Mutational analysis of a nanobody designed against a DUF4253 domain-containing protein

The target was a DUF4253 domain-containing protein from the Bacillus cereus group.

Target sequence: MTQGNDQFDILTIQQTNGVNYEVSNIDVIFKLRKWNDRYPFIIIGADHDWVDAIFSALPTDEEMQSFAQEMYEFCPDIVEQGTESIEELVEEIKKTKKLFLWWD

Starting nanobody, numbered sequentially along the chain: QVKLQESGGGLVQPGGSLRLSCASSVPFAHIQDFGWYRQAPGKQRELVAGIFRNGHTIYADSVKGRFTISRDDAKNTVFLQMNSLTTEDTAVYYCNADSKRNYLYFDYWGQGTQVTVSS

Co-folded model of the target and the binder:
């Protein structure tokens, strides 16, 4: 992992993407910058098919279900092959305070 | 209901320029971020350029140095200046915006404007 002047630089360097889901590198960067504007987080790692971040401010209880749905639509594997439900994704986010995406 | 209206498409020769506009029926204070996407026949729609609320811009590698996204908040309009066009730029171009209403975010899409680059 390399550190740049912008926390999103790692996504460019690693070319993080979800190619099997037609999610390009620029799609990942655009989406994460939008989400960071809403719910600040710090990216702690990324590779070609995953990104891991720690929320500085979680979505509120009122926003959390909708946000988890956005995460699922953008990155189906975190539910389909991970938590197996949106409700469990919400609970994992609350417990860990992490934003994690992975396209298998 | 929010409408995004693209304009400025058309037929242009290779090497030419076009400027696309996307006007919003809702003041930009309610719209957070914009993206320009394009879709060529038989291809997936792809992000071409984005402009974030904090002013940062992002471009697909295929258009860097040739395309410039900008916004004019006073006119509720976002622009895509396209220079040095090639036939590979032929596509329908769509404007996309996010709007926050209450505590939820909603995507809005324009109807698209055709850009054809042909000699």
């Amino acid at each position: 992992m390399t550190q740049g002047n912008d926390q999103f630089d790692i996504l460019t360097i690693q070319q993080t993407n979800g190619v099997n889901y037609e999610v390009s590198n620029i799609d990942v960067i655009f989406k994460l910058r939008k989400w960071n504007d809403r719910y600040p987080f710090i990216i702690i790692g990324a590779d070609h098919d995953w990104v891991d971040a720690i929320f500085s401010a979680l979505p509120t209880d009122e926003e959390m279900q909708s946000f988890a749905q956005e995460m699922y639509e953008f990155c189906p594997d975190i539910v389909e092959q991970g938590t197996e439900s949106i409700e469990e994704l919400v609970e994992e986010i609350k417990k860990t305070k992490k934003l994690f995406l992975w396209w298998d | 209901q929010v409408k995004l209206q693209e304009s400025g498409g058309g037929l242009v020769q290779p090497g030419g320029s076009l400027r696309l506009s996307c006007a919003s029926s809702v003041p930009f204070a309610h719209i957070q971020d914009f993206g320009w996407y394009r879709q060529a026949p038989g291809k997936q729609r792809e992000l071409v350029a984005g402009i974030f609320r904090n002013g940062h811009t992002i471009y697909a590698d295929s258009v860097k140095g040739r395309f410039t996204i900008s916004r004019d908040d006073a006119k509720n309009t976002v622009f895509l200046q396209m220079n040095s066009l090639t036939t590979e730029d032929t596509a329908v171009y769509y404007c996309n915006a996010d709007s926050k209403r209450n505590y939820l975010y909603f995507d809005y899409w324009g109807q698209g404007t055709q850009v054809t680059v042909s000699s």

All structures and effects described here were predicted computationally, and none was tested by experiment.

The variant G35Y/I51W, in CDR1 and CDR2, ranked far lower than the starting design, which remained the baseline. Both original residues had only grazed target F30, and the mutant could not be placed reliably on the target. The large aromatic rings may have lacked room, crowding the interface or the nanobody's own fold.

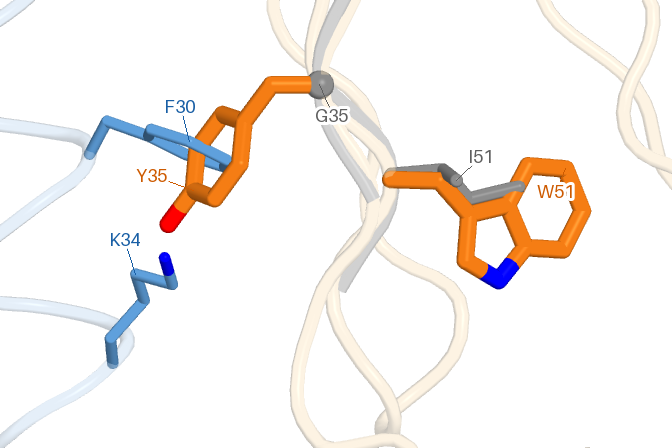
G35Y/I51W overlaid on the baseline pose near target F30 and K34, with old side chains in gray, new ones in orange and target residues in blue. Only one of the repeated predictions is pictured each time, with dashes for its possible hydrogen bonds; the discussion ignores those that don't recur across predictions.

G35Y/Y59V was predicted to weaken binding greatly. Binder G35 and Y59 (CDR2) had made marginal contact with target F30 and I26, respectively, and no dependable binding mode emerged after mutation. The recurrence of G35Y cast suspicion on bulk at position 35, although that mutation was never tested alone.

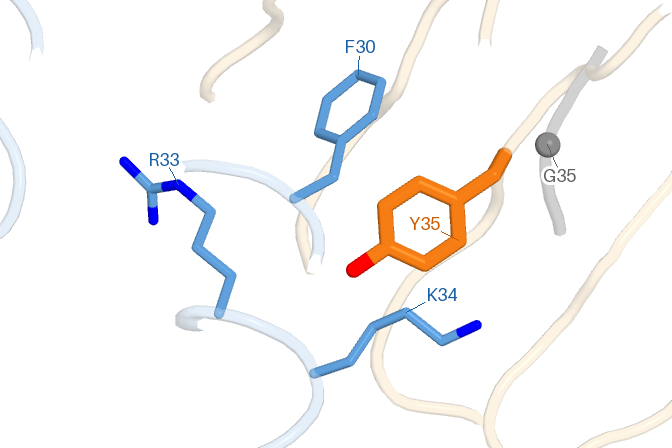
G35Y with target F30, R33 and K34.

In CDR3, Y103H/Y105Q gave a large predicted loss. Binder Y103 had rested against target E62 and E63, and binder Y105 against target R38. The variant's placement was uncertain, but smaller polar residues plausibly failed to replace the broad surfaces that the tyrosines offered these long, charged side chains.

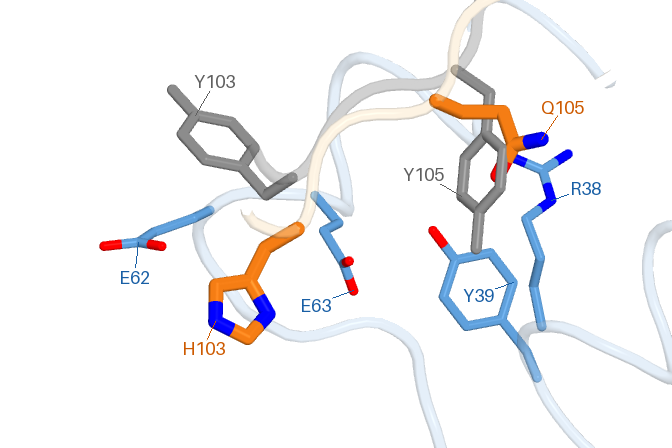
Y103H/Y105Q with target R38, Y39, E62 and E63.

D33I/Y103N was predicted to destabilize the complex severely, and its binding mode was unresolved. Isoleucine removed a CDR1 negative charge that had lain against target K34, while asparagine removed the ring beside target E62 and E63. Either change could have contributed.

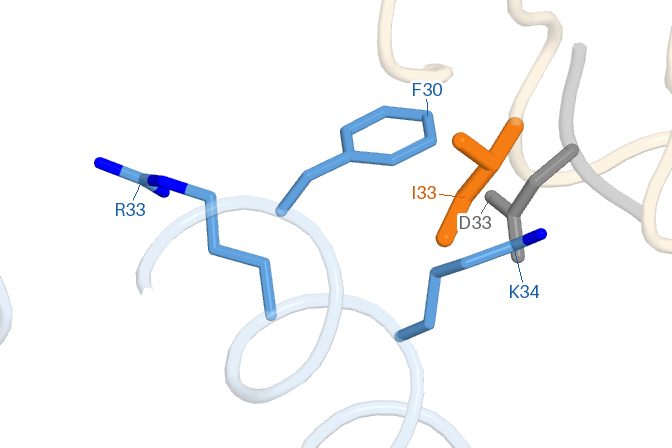
D33I with target F30, R33 and K34.

The CDR2 variant I51F/Y59I ranked lower than the baseline. Binder I51 had only brushed target F30, as binder Y59 had target I26, so these contacts did not explain the loss. The mutant had no reliable pose, perhaps because the original residues helped to support CDR2.

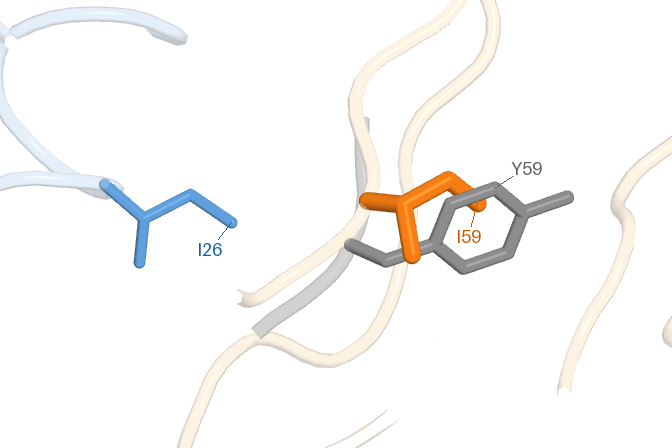
Y59I beside target I26.

G50R/Y103E was predicted to be strongly deleterious and yielded no credible binding geometry. It introduced a long, charged CDR2 side chain where glycine had skirted target F30, and an acid where tyrosine had met target E62 and E63. Crowding and charge repulsion, respectively, were plausible causes.

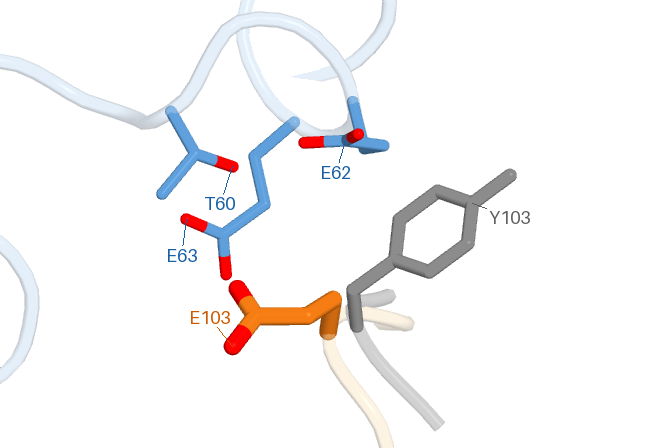
Y103E overlaid on the baseline pose near target T60, E62 and E63.

A predicted loss followed Y59G/Y105N, leaving the starting design as the baseline. The mutations removed one ring at the fringe of target I26 and another lying against target R38. With the variant's orientation uncertain, lost packing could not be distinguished from greater flexibility in CDR2.

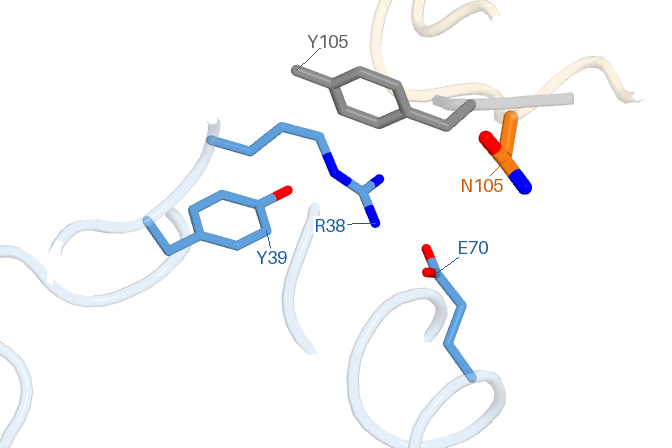
Y105N with target R38, Y39 and E70.

F52L/R53S, in CDR2, was predicted to strengthen binding and became the baseline. Leucine preserved the packing of phenylalanine against target F30, R33 and K34, suggesting that an aromatic ring was unnecessary there. Binder R53 had lacked a persistent partner, whereas serine lightly contacted target D37. Framework residue Q44 also gained a hydrogen bond to target E22. The smaller side chains may together have let CDR2 settle more comfortably against the target helix.

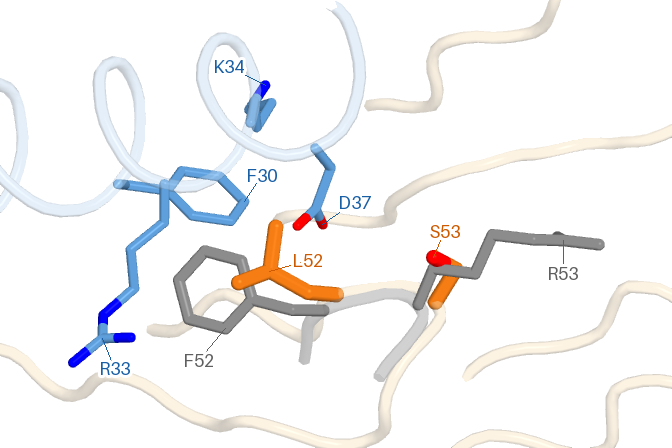
F52L/R53S with target F30, R33, K34 and D37.

Y59V/Y105E was predicted to weaken binding and was not retained. Position 59 remained in marginal contact with target I26. At position 105, packing against target R38 gave way to a carboxylate near target E70. That exchange probably carried a cost, even though an unfavorable approach between binder D33 and target D37 disappeared.

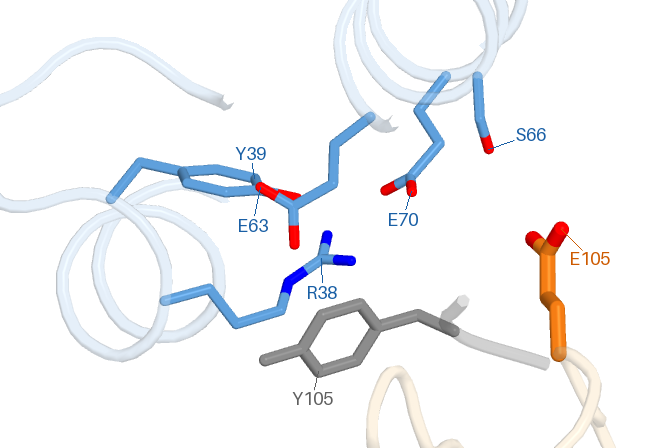
Y105E with target R38, Y39, E63, S66 and E70.

L52V/L104I produced a predicted gain, and both mutations were carried forward. Valine kept the contacts with target F30, R33 and K34 and added target D37, while CDR3 position 104 still only skimmed target S66. Binder S53 now formed a hydrogen bond to target D37, and binder D33 a salt bridge to target R38. This was consistent with a compact residue at 52 allowing a closer approach, although a contribution from L104I could not be excluded.

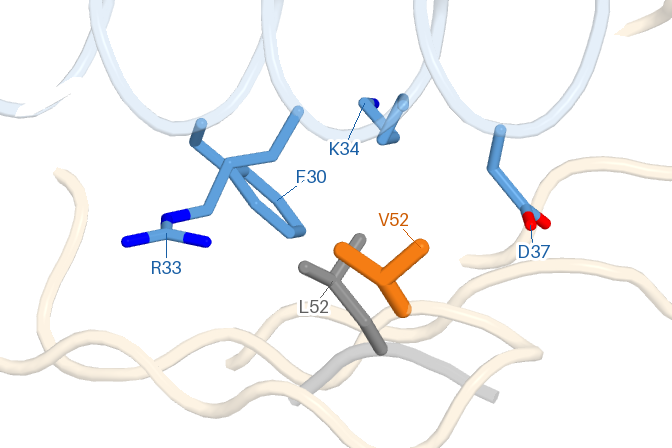
L52V with target F30, R33, K34 and D37.

H56V/K100V ranked higher and replaced the baseline. In CDR2, V56 still lay against target R33, without the hydrogen bond that histidine had made. In CDR3, position 100 traded a salt bridge with target E63 for packing against target R38. Binder Y105 gained contact with target E70, whereas binder D33 and D98 lost their salt bridges to target R38, and binder I58 lost contact with target I29. Exposed polar interactions compete with water, so covering the aliphatic portions of the target's side chains may have been worth more.

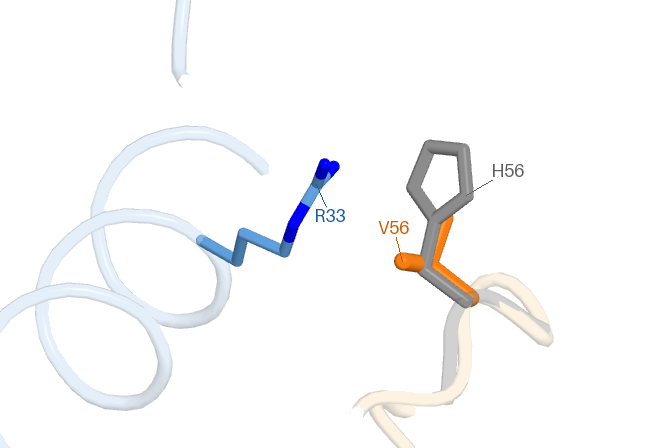
H56V beside target R33.

The CDR2 pair G50A/N54Y was predicted to weaken binding markedly, and no trustworthy pose was obtained. Binder G50 had been at the edge of target F30, and binder N54 had rested on target D37. Both mutations added volume, possibly in a region with little to spare. Together with G50R/Y103E, this suggested a preference for glycine at 50 without establishing it.

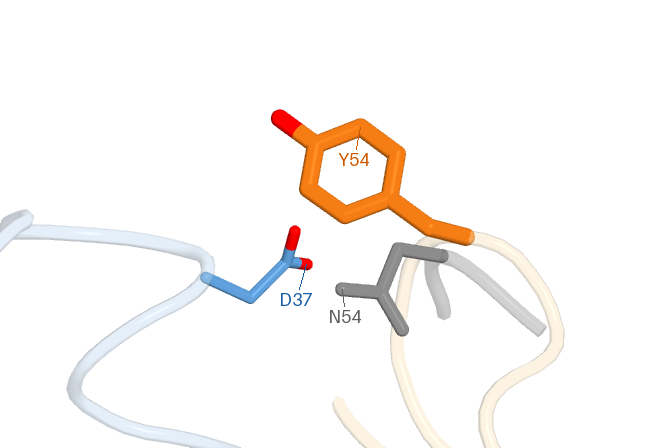
N54Y overlaid on the baseline pose beside target D37.

R101I/Y105L, in CDR3, was predicted to stabilize the complex and was adopted as the baseline. Neither residue at 101 engaged the target consistently, and L105 lay against target E70 as tyrosine had. Binder V52 lost its contact with target R33. These contacts did not account for the gain, which could not be assigned to either mutation.

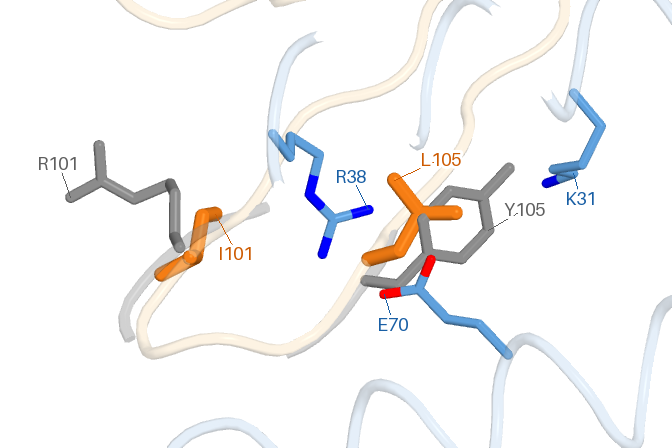
R101I/Y105L with target K31, R38 and E70.

D33N/L105R ranked far lower, with no well-defined binding mode. Asparagine neutralized the charge beside target K34, and arginine replaced the leucine that had contacted target E70. Although arginine might have paired with that acid, both mutations made the binder more positive near a helix rich in basic residues, which may have been unfavorable.

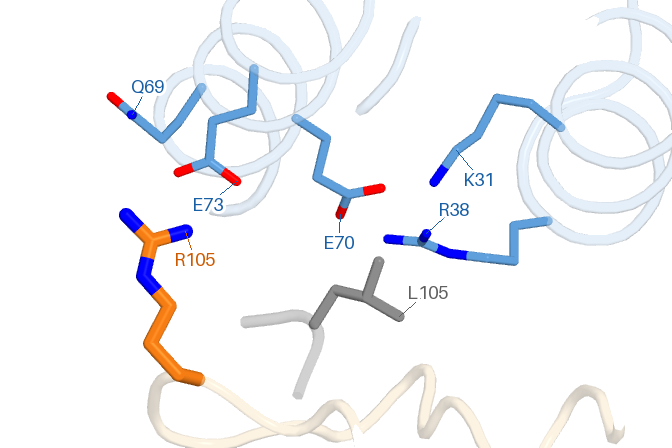
L105R overlaid on the baseline pose near target K31, R38, Q69, E70 and E73.

Y103G/D107E, in CDR3, was predicted to be neutral, and the baseline was kept. Glycine gave up the packing against target E62 and E63 but made a backbone hydrogen bond to target S66. Position 107 had no lasting target contact before or after. The ring at 103 thus appeared dispensable in this background, perhaps because the backbone interaction compensated.

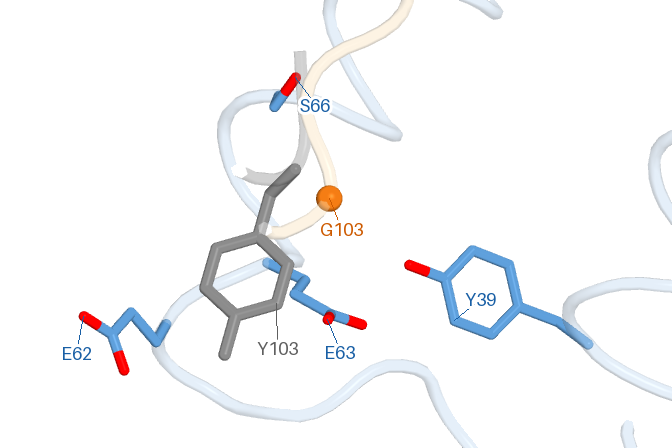
Y103G with target Y39, E62, E63 and S66.

V52L/L105R brought a large predicted loss. Leucine at 52 regained target R33 but lost target D37, which also lost its hydrogen bond with binder S53 and its packing with binder N54. Binder R105 stayed against target E70 and formed a salt bridge with target E73, yet came close to the positive charge of target K31. Displacement of CDR2 and repulsion in CDR3 could both have contributed.

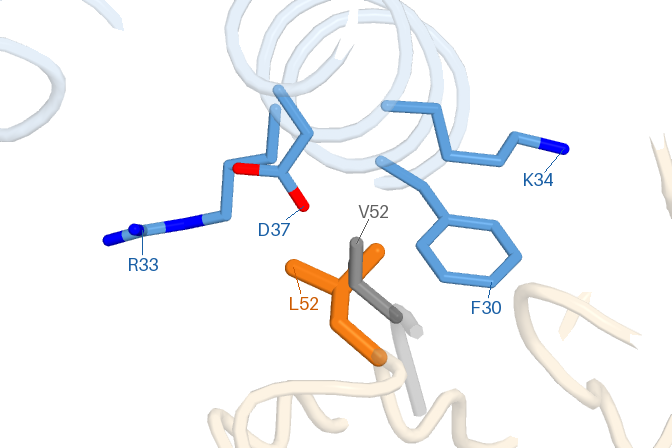
V52L with target F30, R33, K34 and D37.

The best design overall carried F52V/R53S/H56V/K100V/R101I/L104I/Y105L. It ranked far higher than the starting nanobody, and its interface was predicted with confidence.

Final sequence: QVKLQESGGGLVQPGGSLRLSCASSVPFAHIQDFGWYRQAPGKQRELVAGIVSNGVTIYADSVKGRFTISRDDAKNTVFLQMNSLTTEDTAVYYCNADSVINYILFDYWGQGTQVTVSS

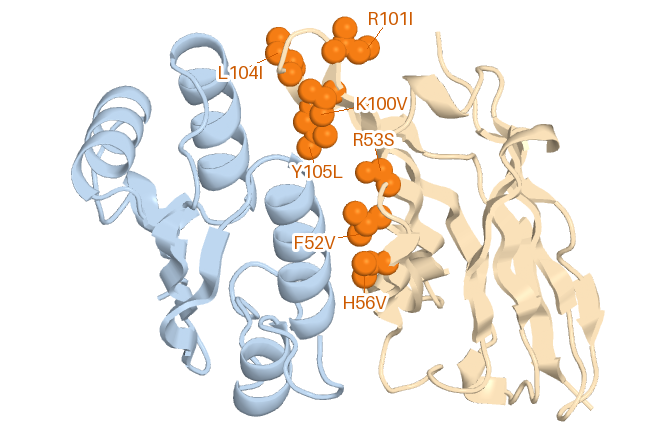
The final complex, with the target in pale blue, the binder in pale orange and side chains that differ from the start as orange spheres.

Overall, the predictions favored compact, mostly nonpolar side chains against the target's helical face from I26 to R38. Binder L47 and I58 covered the hydrophobic patch at target I26 and F30. Binder V52 fitted against target F30, K34 and D37, while binder V56 and V100 lay along target R33 and R38, respectively. Small polar residues, binder S53 and N54, suited target D37. Acidic binder D33 and D98 met target K34, the latter through a salt bridge, and binder Q44 hydrogen-bonded to target E22. In CDR3, leucine at 105 suited target E70, and Y103 covered target E62 and E63, although glycine was tolerated there.

The predictions disfavored variants that enlarged binder positions 35, 50, 51 or 54, restored leucine at 52, replaced Y59 or removed the charge of D33. Variants with histidine, asparagine or glutamate at 103, or an amide or charged side chain at 105, also ranked lower. Because every variant carried paired mutations, these single-position preferences remained inferences.